The target is 4-hydroxybenzoyl-CoA thioesterase from Pseudomonadota.

Target sequence: MSHFAMQQKVLFQHCDPAGIVFYPRYFEMINAVVEQWFEESLNESFAAIIVAGDGVPTRRIDTDFPRPSRLGETLTFTLDVARLGRSSLDLRIAATCGGEARLNAELTLVRIARADGRPKPWPDAIVDVIESLPASPLGSSLSSSFNKEPSHGKG

Starting nanobody (VHH), numbered sequentially along the chain: QVQLVESGGGSVQAGGSLRLSCAASGRTSGIRATAWFRQAPGKERENVAVIYRRSGRTYYAESVKGRFTISRDNAKNTVYLQMNSLKPEDTAVYYCAAIDGEFVRDVREENFDYWGQGTQVTVSS

Predicted complex (target, then binder):
């Protein structure tokens, strides 16, 4: 079902003194998932993006933490693509441990030129990969935070 | 800015076939996906099939898989739904719809920008 997955072990560096993941550390783990996905699935590493003079800042992230994660647990992160705009990309990321939900995140990335910070289009190679993904089946009811917005070019 | 016109609806006996057409006009170059939805009396409108313009990938509802085929003719800006082995349960108003400007994996109806007026399909036993 998910397009991409990777595992990350909860290490001491992720935790508060009680051995529970301190929430900002999840964002580092989320970023690692996104970075690995770009390299492995989109064939454009963050390093290549930087050399090209571009960036992919996160414009928005909305995160829910259903249950705590503990030192020594292995979290399975999944990444799925919700929508692709001309310069934007909406992703869903979830983390589970033994099938139990630990994190649900929805984030929007924007491709920019670093020289002026202005949005620029995704390269055709990335568009080709993403648009070849299968349609999400009916019943993907949790996409409300990614409601389609009017496009700049509609009029 | 985009208009969608369905045709090919009608009445047919169970086991028969019909082919629906959805002709698009206006500024069609931005269309990213075209779908067929249907609404039976007393039911909510449901997605039946989708075709993505760039990749040509298709999606089918489980209830029509193997019986319906969505296809396209980009030169004519037309999308087709070939409906074979029709059943009385397929009786509905069929709507053509299109997503413009963005690729959207979630094919629920609220993500479709343009809609046709619908064409009636009636399958008698």
């Amino acid at each position: 079902m998910s397009h991409f997955a990777m595992q990350q072990k909860v290490l001491f560096q992720h935790c508060d003194p009680a051995g529970i993941v301190f929430y900002p550390r999840y964002f580092e783990m989320i970023n690692a998932v996104v970075e690995q996905w770009f390299e492995e699935s989109l064939n454009e590493s963050f390093a290549a993006i930087i050399v090209a003079g571009d960036g992919v800042p996160t414009r928005r992230i909305d995160t829910d933490f259903p249950r705590p994660s503990r030192l020594g647990e292995t979290l399975t992160f999944t990444l799925d693509v919700a929508r692709l705009g001309r310069s934007s990309l909406d992703l869903r990321i979830a983390a589970t441990c033994g099938g139990e939900a630990r994190l649900n995140a929805e984030l929007t990335l924007v491709r920019i030129a670093r020289a002026d910070g202005r949005p620029k289009p995704w390269p055709d190679a990335i568009v080709d990969v993403i648009e070849s993904l299968p349609a999400s089946p009916l019943g993907s009811s949790l996409s409300s935070s990614f409601n389609k917005e009017p496009s700049h070019g509609k009029g | 800015q985009v208009q969608l016109v369905e045709s090919g609806g009608g009445s047919v006996q169970a086991g028969g076939s019909l082919r629906l057409s959805c002709a698009a006009s206006g500024r069609t170059s931005g269309i990213r996906a075209t779908a067929w939805f249907r609404q039976a009396p007393g039911k909510e409108r449901e997605n039946v099939a989708v075709i993505y313009r760039r990749s040509g990938r298709t999606y089918y509802a489980e209830s029509v898989k193997g019986r319906f085929t969505i296809s396209r003719d980009n030169a004519k800006n037309t999308v087709y739904l070939q409906m074979n082995s029709l059943k009385p349960e397929d009786t509905a108003v069929y709507y053509c719809a299109a997503i413009d400007g963005e690729f959207v994996r979630d094919v629920r109806e609220e993500n479709f920008d343009y809609w046709g007026q619908g064409t009636q399909v009636t399958v008698s036993s």

Every binding outcome and structure here comes from a computed prediction, not a measurement.

## Variant 1: R57T

Compared with the starting design, the binder carrying R57T in CDR2 shows a predicted gain in affinity. R57 rests against target S132 and hydrogen-bonds to its backbone, whereas threonine only grazes target E131 to P134. Binder N47 and R108 also lose contact with target L138 and S141, respectively, so the contacts do not explain the gain. This variant becomes the template, the best design so far and the basis for further mutation.

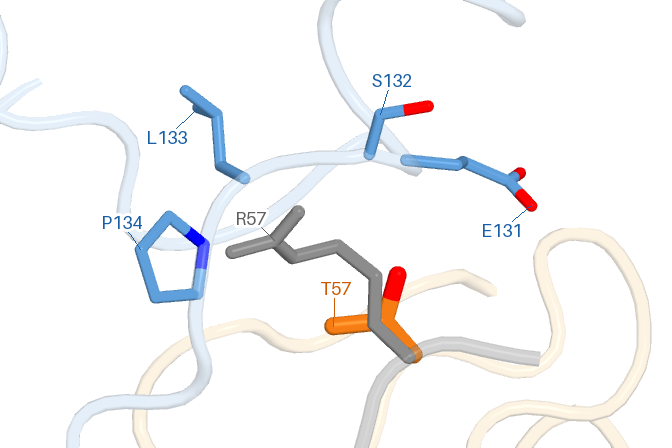
R57T beside target E131 to P134, with the old side chain in gray, the new one in orange and target residues in blue. Throughout, dashed lines are the polar contacts of just the one model drawn; some don't hold up in repeat predictions, and the text doesn't count them.

## Variant 2: F103L

On its own, F103L in CDR3 is predicted to strongly disfavor binding. F103 lies against target L84, I130 and E131, and its backbone hydrogen-bonds to that of L84. With leucine, the binder cannot be placed reliably. The smaller side chain probably fails to cover this largely nonpolar patch between strand and helix.

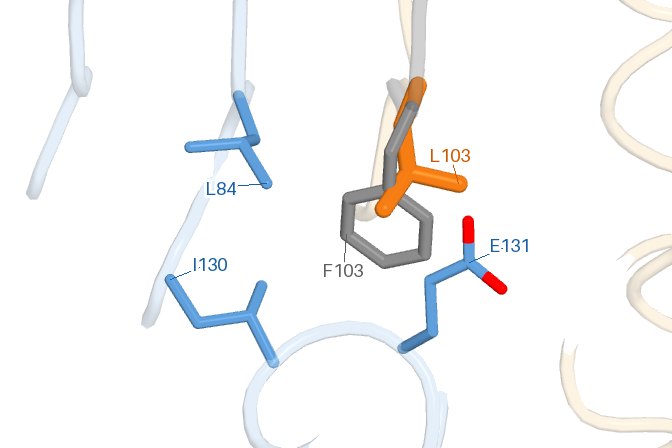
F103L with target L84, I130 and E131.

## Variant 3: D106R

Against the template, D106R in CDR3 is predicted to make a far poorer binder. D106 makes only glancing contact with target A82, S136 and G139, yet the variant has no dependable bound model. Charge reversal near target R92 may contribute, but the old contacts do not account for the loss.

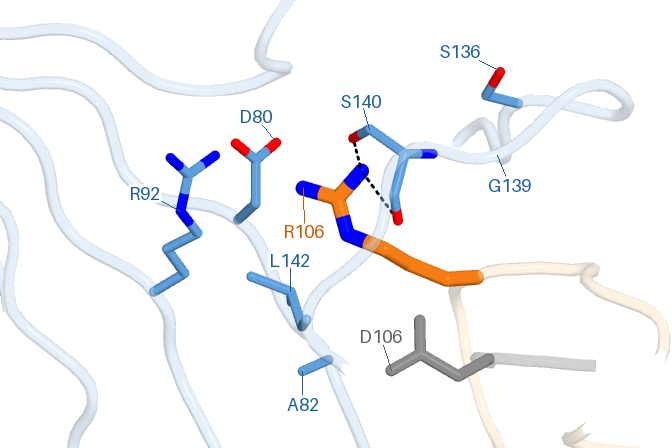
D106R with target D80, A82, R92, S136 and G139.

## Variant 4: R54K

The computed effect of R54K in CDR2 on binding is strongly unfavorable. R54 lies along the target helix at V127 and E131 and forms a salt bridge with D128. Lysine keeps the charge but yields no credible complex, suggesting that arginine's reach and broad guanidinium group matter too.

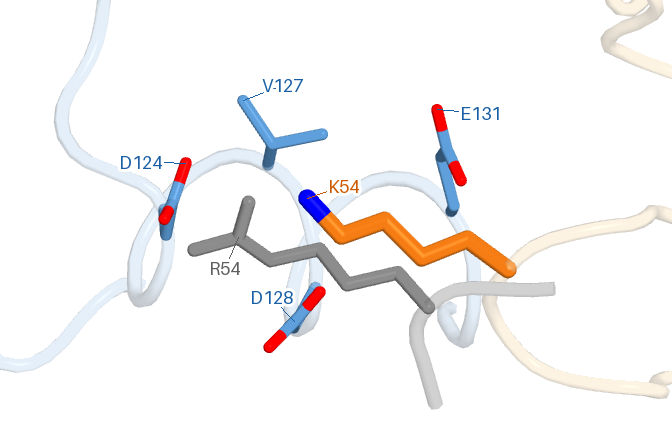
R54K with target D124, V127, D128 and E131.

## Variant 5: R32L

Relative to the template, the binder carrying R32L in CDR1 shows a large loss of predicted affinity. R32 forms a salt bridge with target E131, which leucine cannot supply. The variant's position on the target is uncertain, consistent with this charge pair helping to anchor the binder.

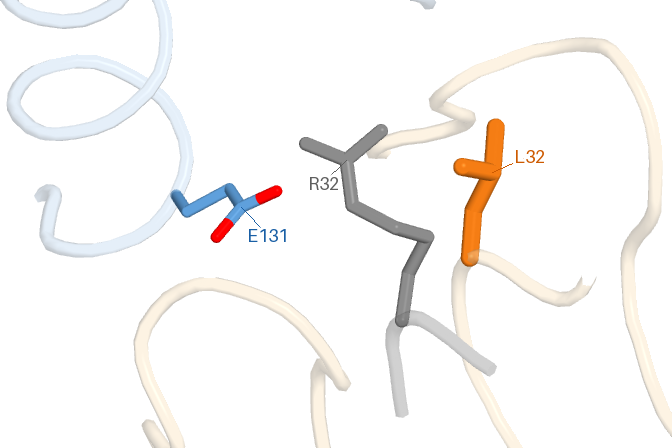
R32L with target E131.

## Variant 6: R54Y

Taken alone, R54Y appears in the prediction to weigh heavily against binding. No trustworthy bound structure emerges. Tyrosine could in principle cover target V127 and E131 as arginine does, but it cannot form the salt bridge with D128, which may explain the loss.

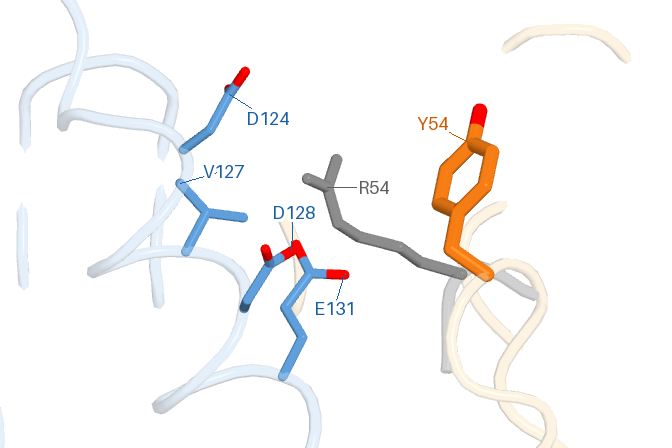
R54Y laid onto the earlier design's pose, with target D124, V127, D128 and E131.

## Variant 7: D106P

D106P is predicted to leave the binder much weaker than the template. Aspartate only brushes target A82, S136 and G139, and the proline variant has no well-defined placement. Proline removes the charge and the backbone amide hydrogen while restricting the loop. Together with D106R, this suggests that aspartate supports the conformation of CDR3.

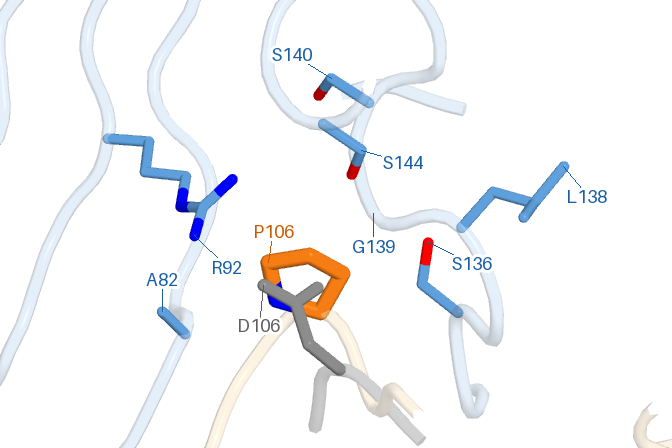
D106P laid onto the earlier design's pose, with target A82, R92, S136, L138 and G139.

## Variant 8: V107Y

For V107Y in CDR3, the modelled effect on binding is highly unfavorable. V107 just reaches target A135 and S136, and with tyrosine the complex is no longer reliably modelled. The ring may be too bulky beside this target loop, although the contacts do not establish a clash.

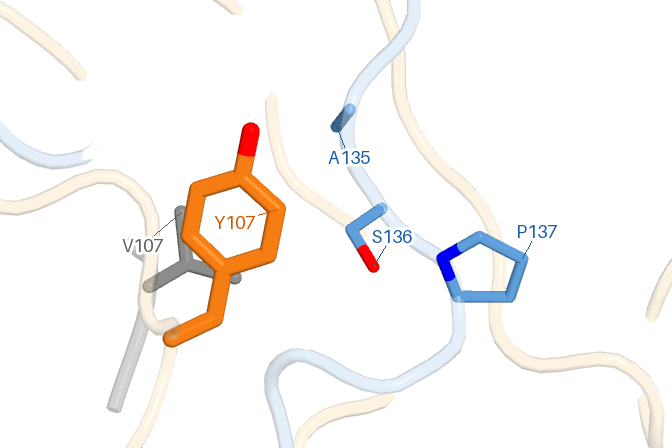
V107Y with target A135, S136 and P137.

## Variant 9: R105K

In comparison with the template, the binder carrying R105K in CDR3 shows a steep drop in predicted affinity. R105 forms a salt bridge with target D80, lies against V81 and L133, and hydrogen-bonds to the backbone of P134. Its own backbone pairs with those of target A82 and S136. Lysine gives no convincing bound arrangement, so positive charge alone seems insufficient. It may bring a charge near nonpolar residues without arginine's compensating interactions.

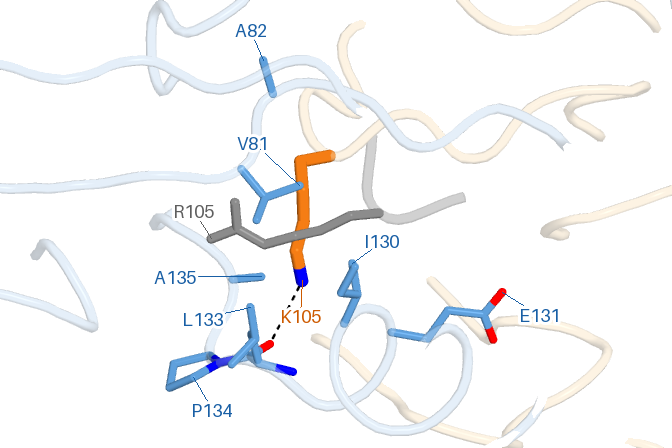
R105K with target V81, A82, L133, P134 and A135.

## Variant 10: Y52H

By itself, Y52H in CDR2 is predicted to disfavor binding. Both side chains sit against target A135, so the contacts do not distinguish them. The smaller, more polar imidazole may cover the alanine methyl group less well.

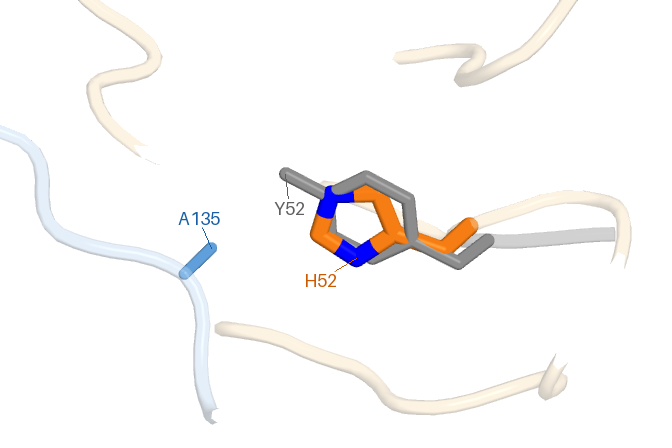
Y52H with target A135.

## Variant 11: E102D

Against the template, E102D in CDR3 is predicted to give a better binder. Aspartate preserves the salt bridge with target R83 and the contact with R83 and G85, and it also touches L84. The shorter side chain may let the loop settle closer to the target strand. E102D joins R57T in the template.

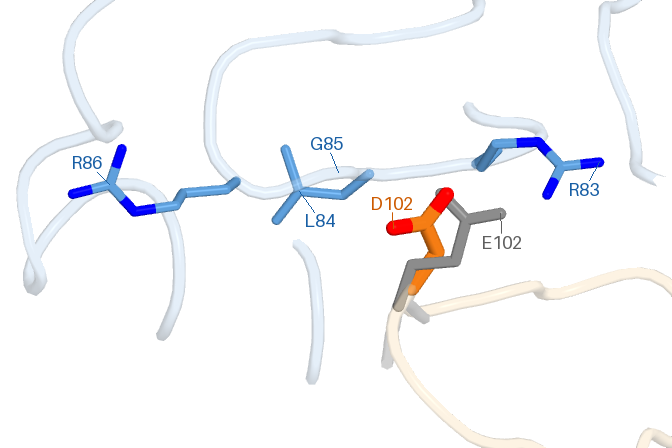
E102D with the old binder laid onto the new pose, beside target R83, L84, G85 and R86.

## Variant 12: R32Y

As a single mutation, R32Y is computed to strongly disfavor binding. Tyrosine cannot reproduce the salt bridge to target E131, and the binding mode becomes uncertain. The similar result with leucine suggests that neither aliphatic nor aromatic bulk replaces the charge.

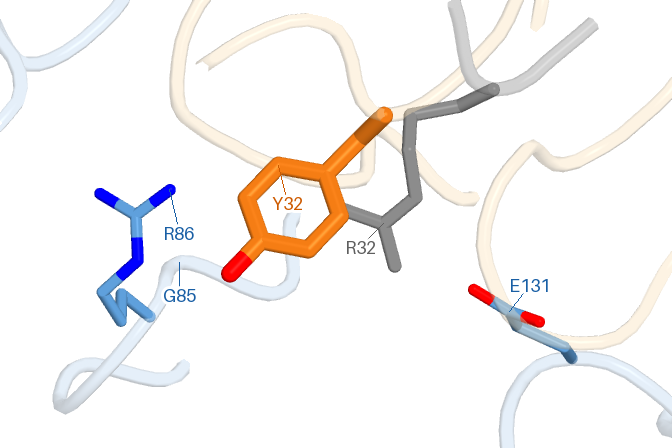
R32Y with target G85, R86 and E131.

## Variant 13: D106Y

D106Y is expected to leave the binder far poorer than the template. Where aspartate skims the surface, tyrosine hydrogen-bonds to target D80 and presses against D80, A82 and S136. However, the binder shifts, and its R105 loses the backbone hydrogen bond with target S136. The added contacts seem to come at the expense of loop alignment, again suggesting a structural role for aspartate.

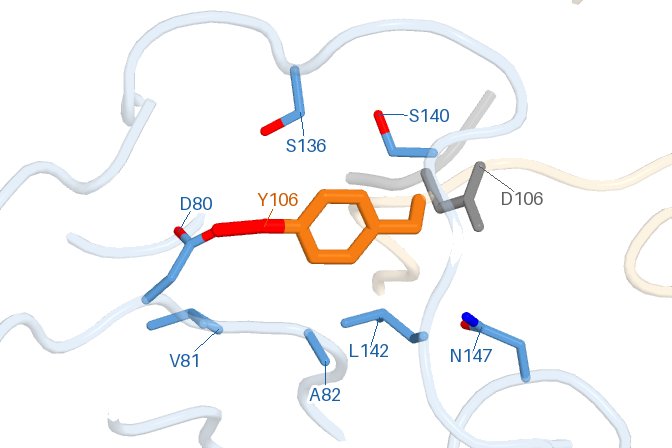
D106Y with target D80, V81, A82 and S136.

## Variant 14: R54Y

On the template that now includes E102D, the predicted effect of R54Y is again strongly unfavorable. Arginine's salt bridge with target D128 is unavailable to tyrosine, and no reliable complex results. The improvement in CDR3 apparently does not relax the requirement in CDR2.

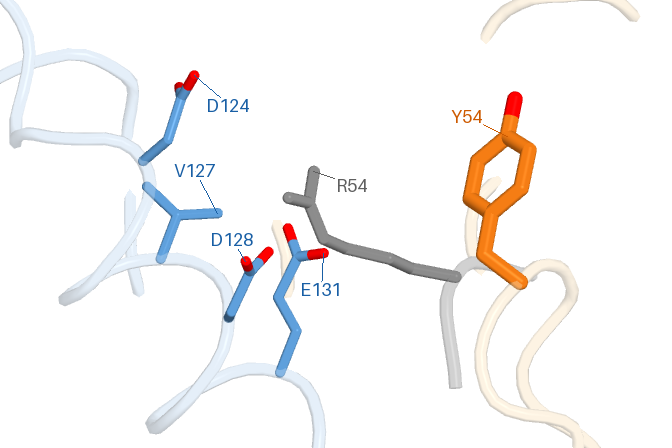
R54Y with target D124, V127, D128 and E131.

## Variant 15: R54G

Compared with the template, the binder carrying R54G shows a large loss of computed affinity. Glycine removes the side chain that meets target V127, D128 and E131, leaving the binder's placement unresolved. With lysine and tyrosine also disfavored, this position seems to need both the charge and the shape of arginine.

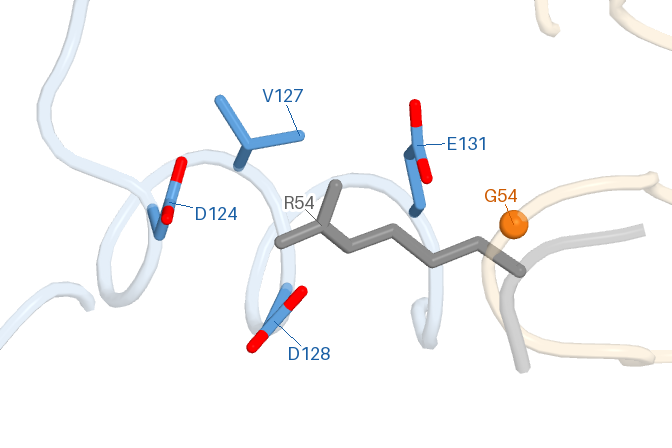
R54G with target D124, V127, D128 and E131.

## Variant 16: R105L

On its own, R105L is predicted to strongly favor binding. Leucine gives up the salt bridge with target D80 and the hydrogen bond to P134. It keeps the backbone pairing with target A82 and S136 and the contact with V81 and L133, and adds contact with A135. This site appears mainly hydrophobic: leucine suits it, arginine may offset the cost of burying its charge through polar bonds, and lysine presumably does so less well.

Elsewhere, binder D106 gains a backbone hydrogen bond with target A82, binder R54 a salt bridge with target E131, and binder Y59 contact with target S136. Binder R54 no longer touches target V127, and binder S55 loses its hydrogen bond to the target E131 backbone. These adjustments may also influence the result. R105L is carried into the template.

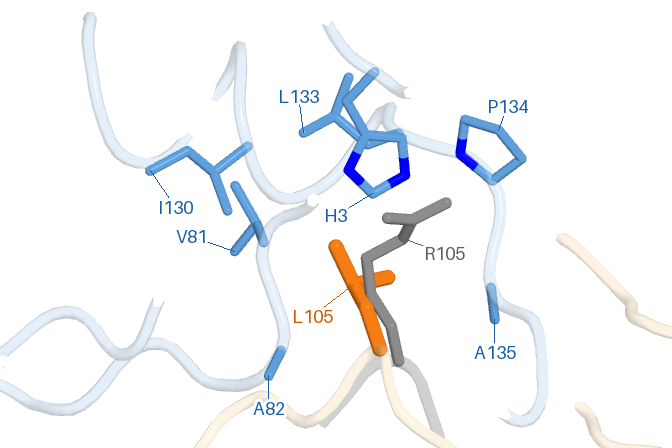
R105L with target H3, V81, A82, L133 and A135.

## Variant 17: V104Y

Against the template, V104Y in CDR3 is predicted to leave binding about unchanged. Both residues rest on target R83. Binder L105 gains contact with target H3, but binder R54 loses its salt bridge with target D128, binder F103 its contact with target I130, and binder N111 its hydrogen bond to target R83. The larger ring brings no evident net benefit and is not kept.

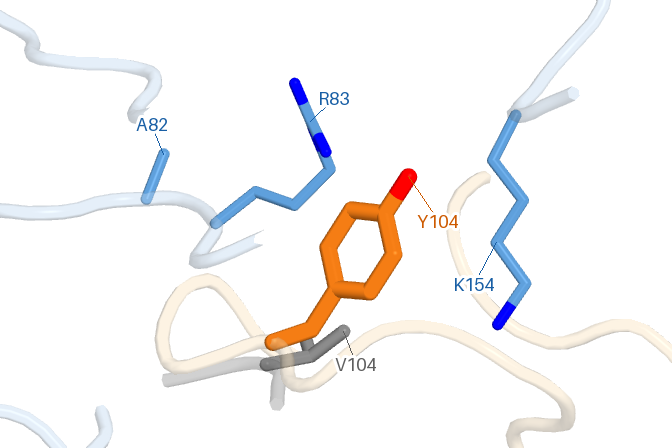
V104Y with target A82, R83 and K154.

## Final design

The best design is variant 16, which combines R57T, E102D and R105L. Its interface is modelled with confidence, and it is predicted to bind far better than the starting nanobody.

Final sequence: QVQLVESGGGSVQAGGSLRLSCAASGRTSGIRATAWFRQAPGKERENVAVIYRRSGTTYYAESVKGRFTISRDNAKNTVYLQMNSLKPEDTAVYYCAAIDGDFVLDVREENFDYWGQGTQVTVSS

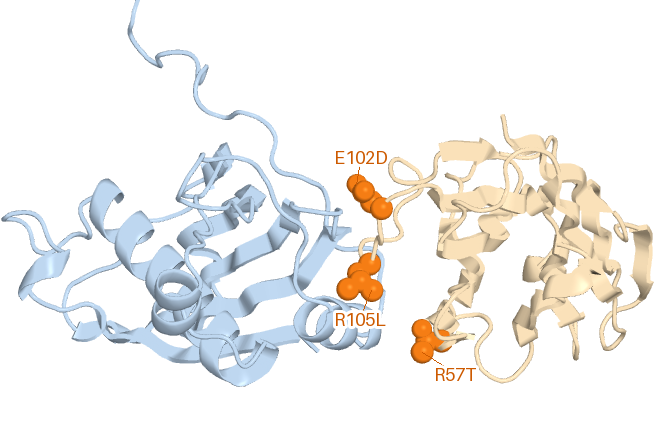
The whole final complex, with the target in pale blue, the binder in pale orange and side chains that differ from the start as orange spheres.

## What the predictions favor

The predictions favor a CDR3 whose backbone pairs with the target strand at A82 and L84 and with the target loop at S136. Its preferred side chains are phenylalanine at 103 against target L84 and I130, leucine at 105 against target V81, L133 and A135, and a short acidic residue at 102 facing target R83. Binder R32 and R54 complement the acidic target helix at D128 and E131, while binder Y52 covers target A135. Threonine is preferred to arginine at binder position 57, and position 104 accepts valine or tyrosine.

On the binder, the predictions argue against replacing R32 or R54, using lysine at 105, shrinking the aromatic residues at 52 and 103, or placing tyrosine at 107. D106 is also best retained: it looks peripheral in the earlier templates, yet arginine, proline and tyrosine there all sharply reduce predicted binding.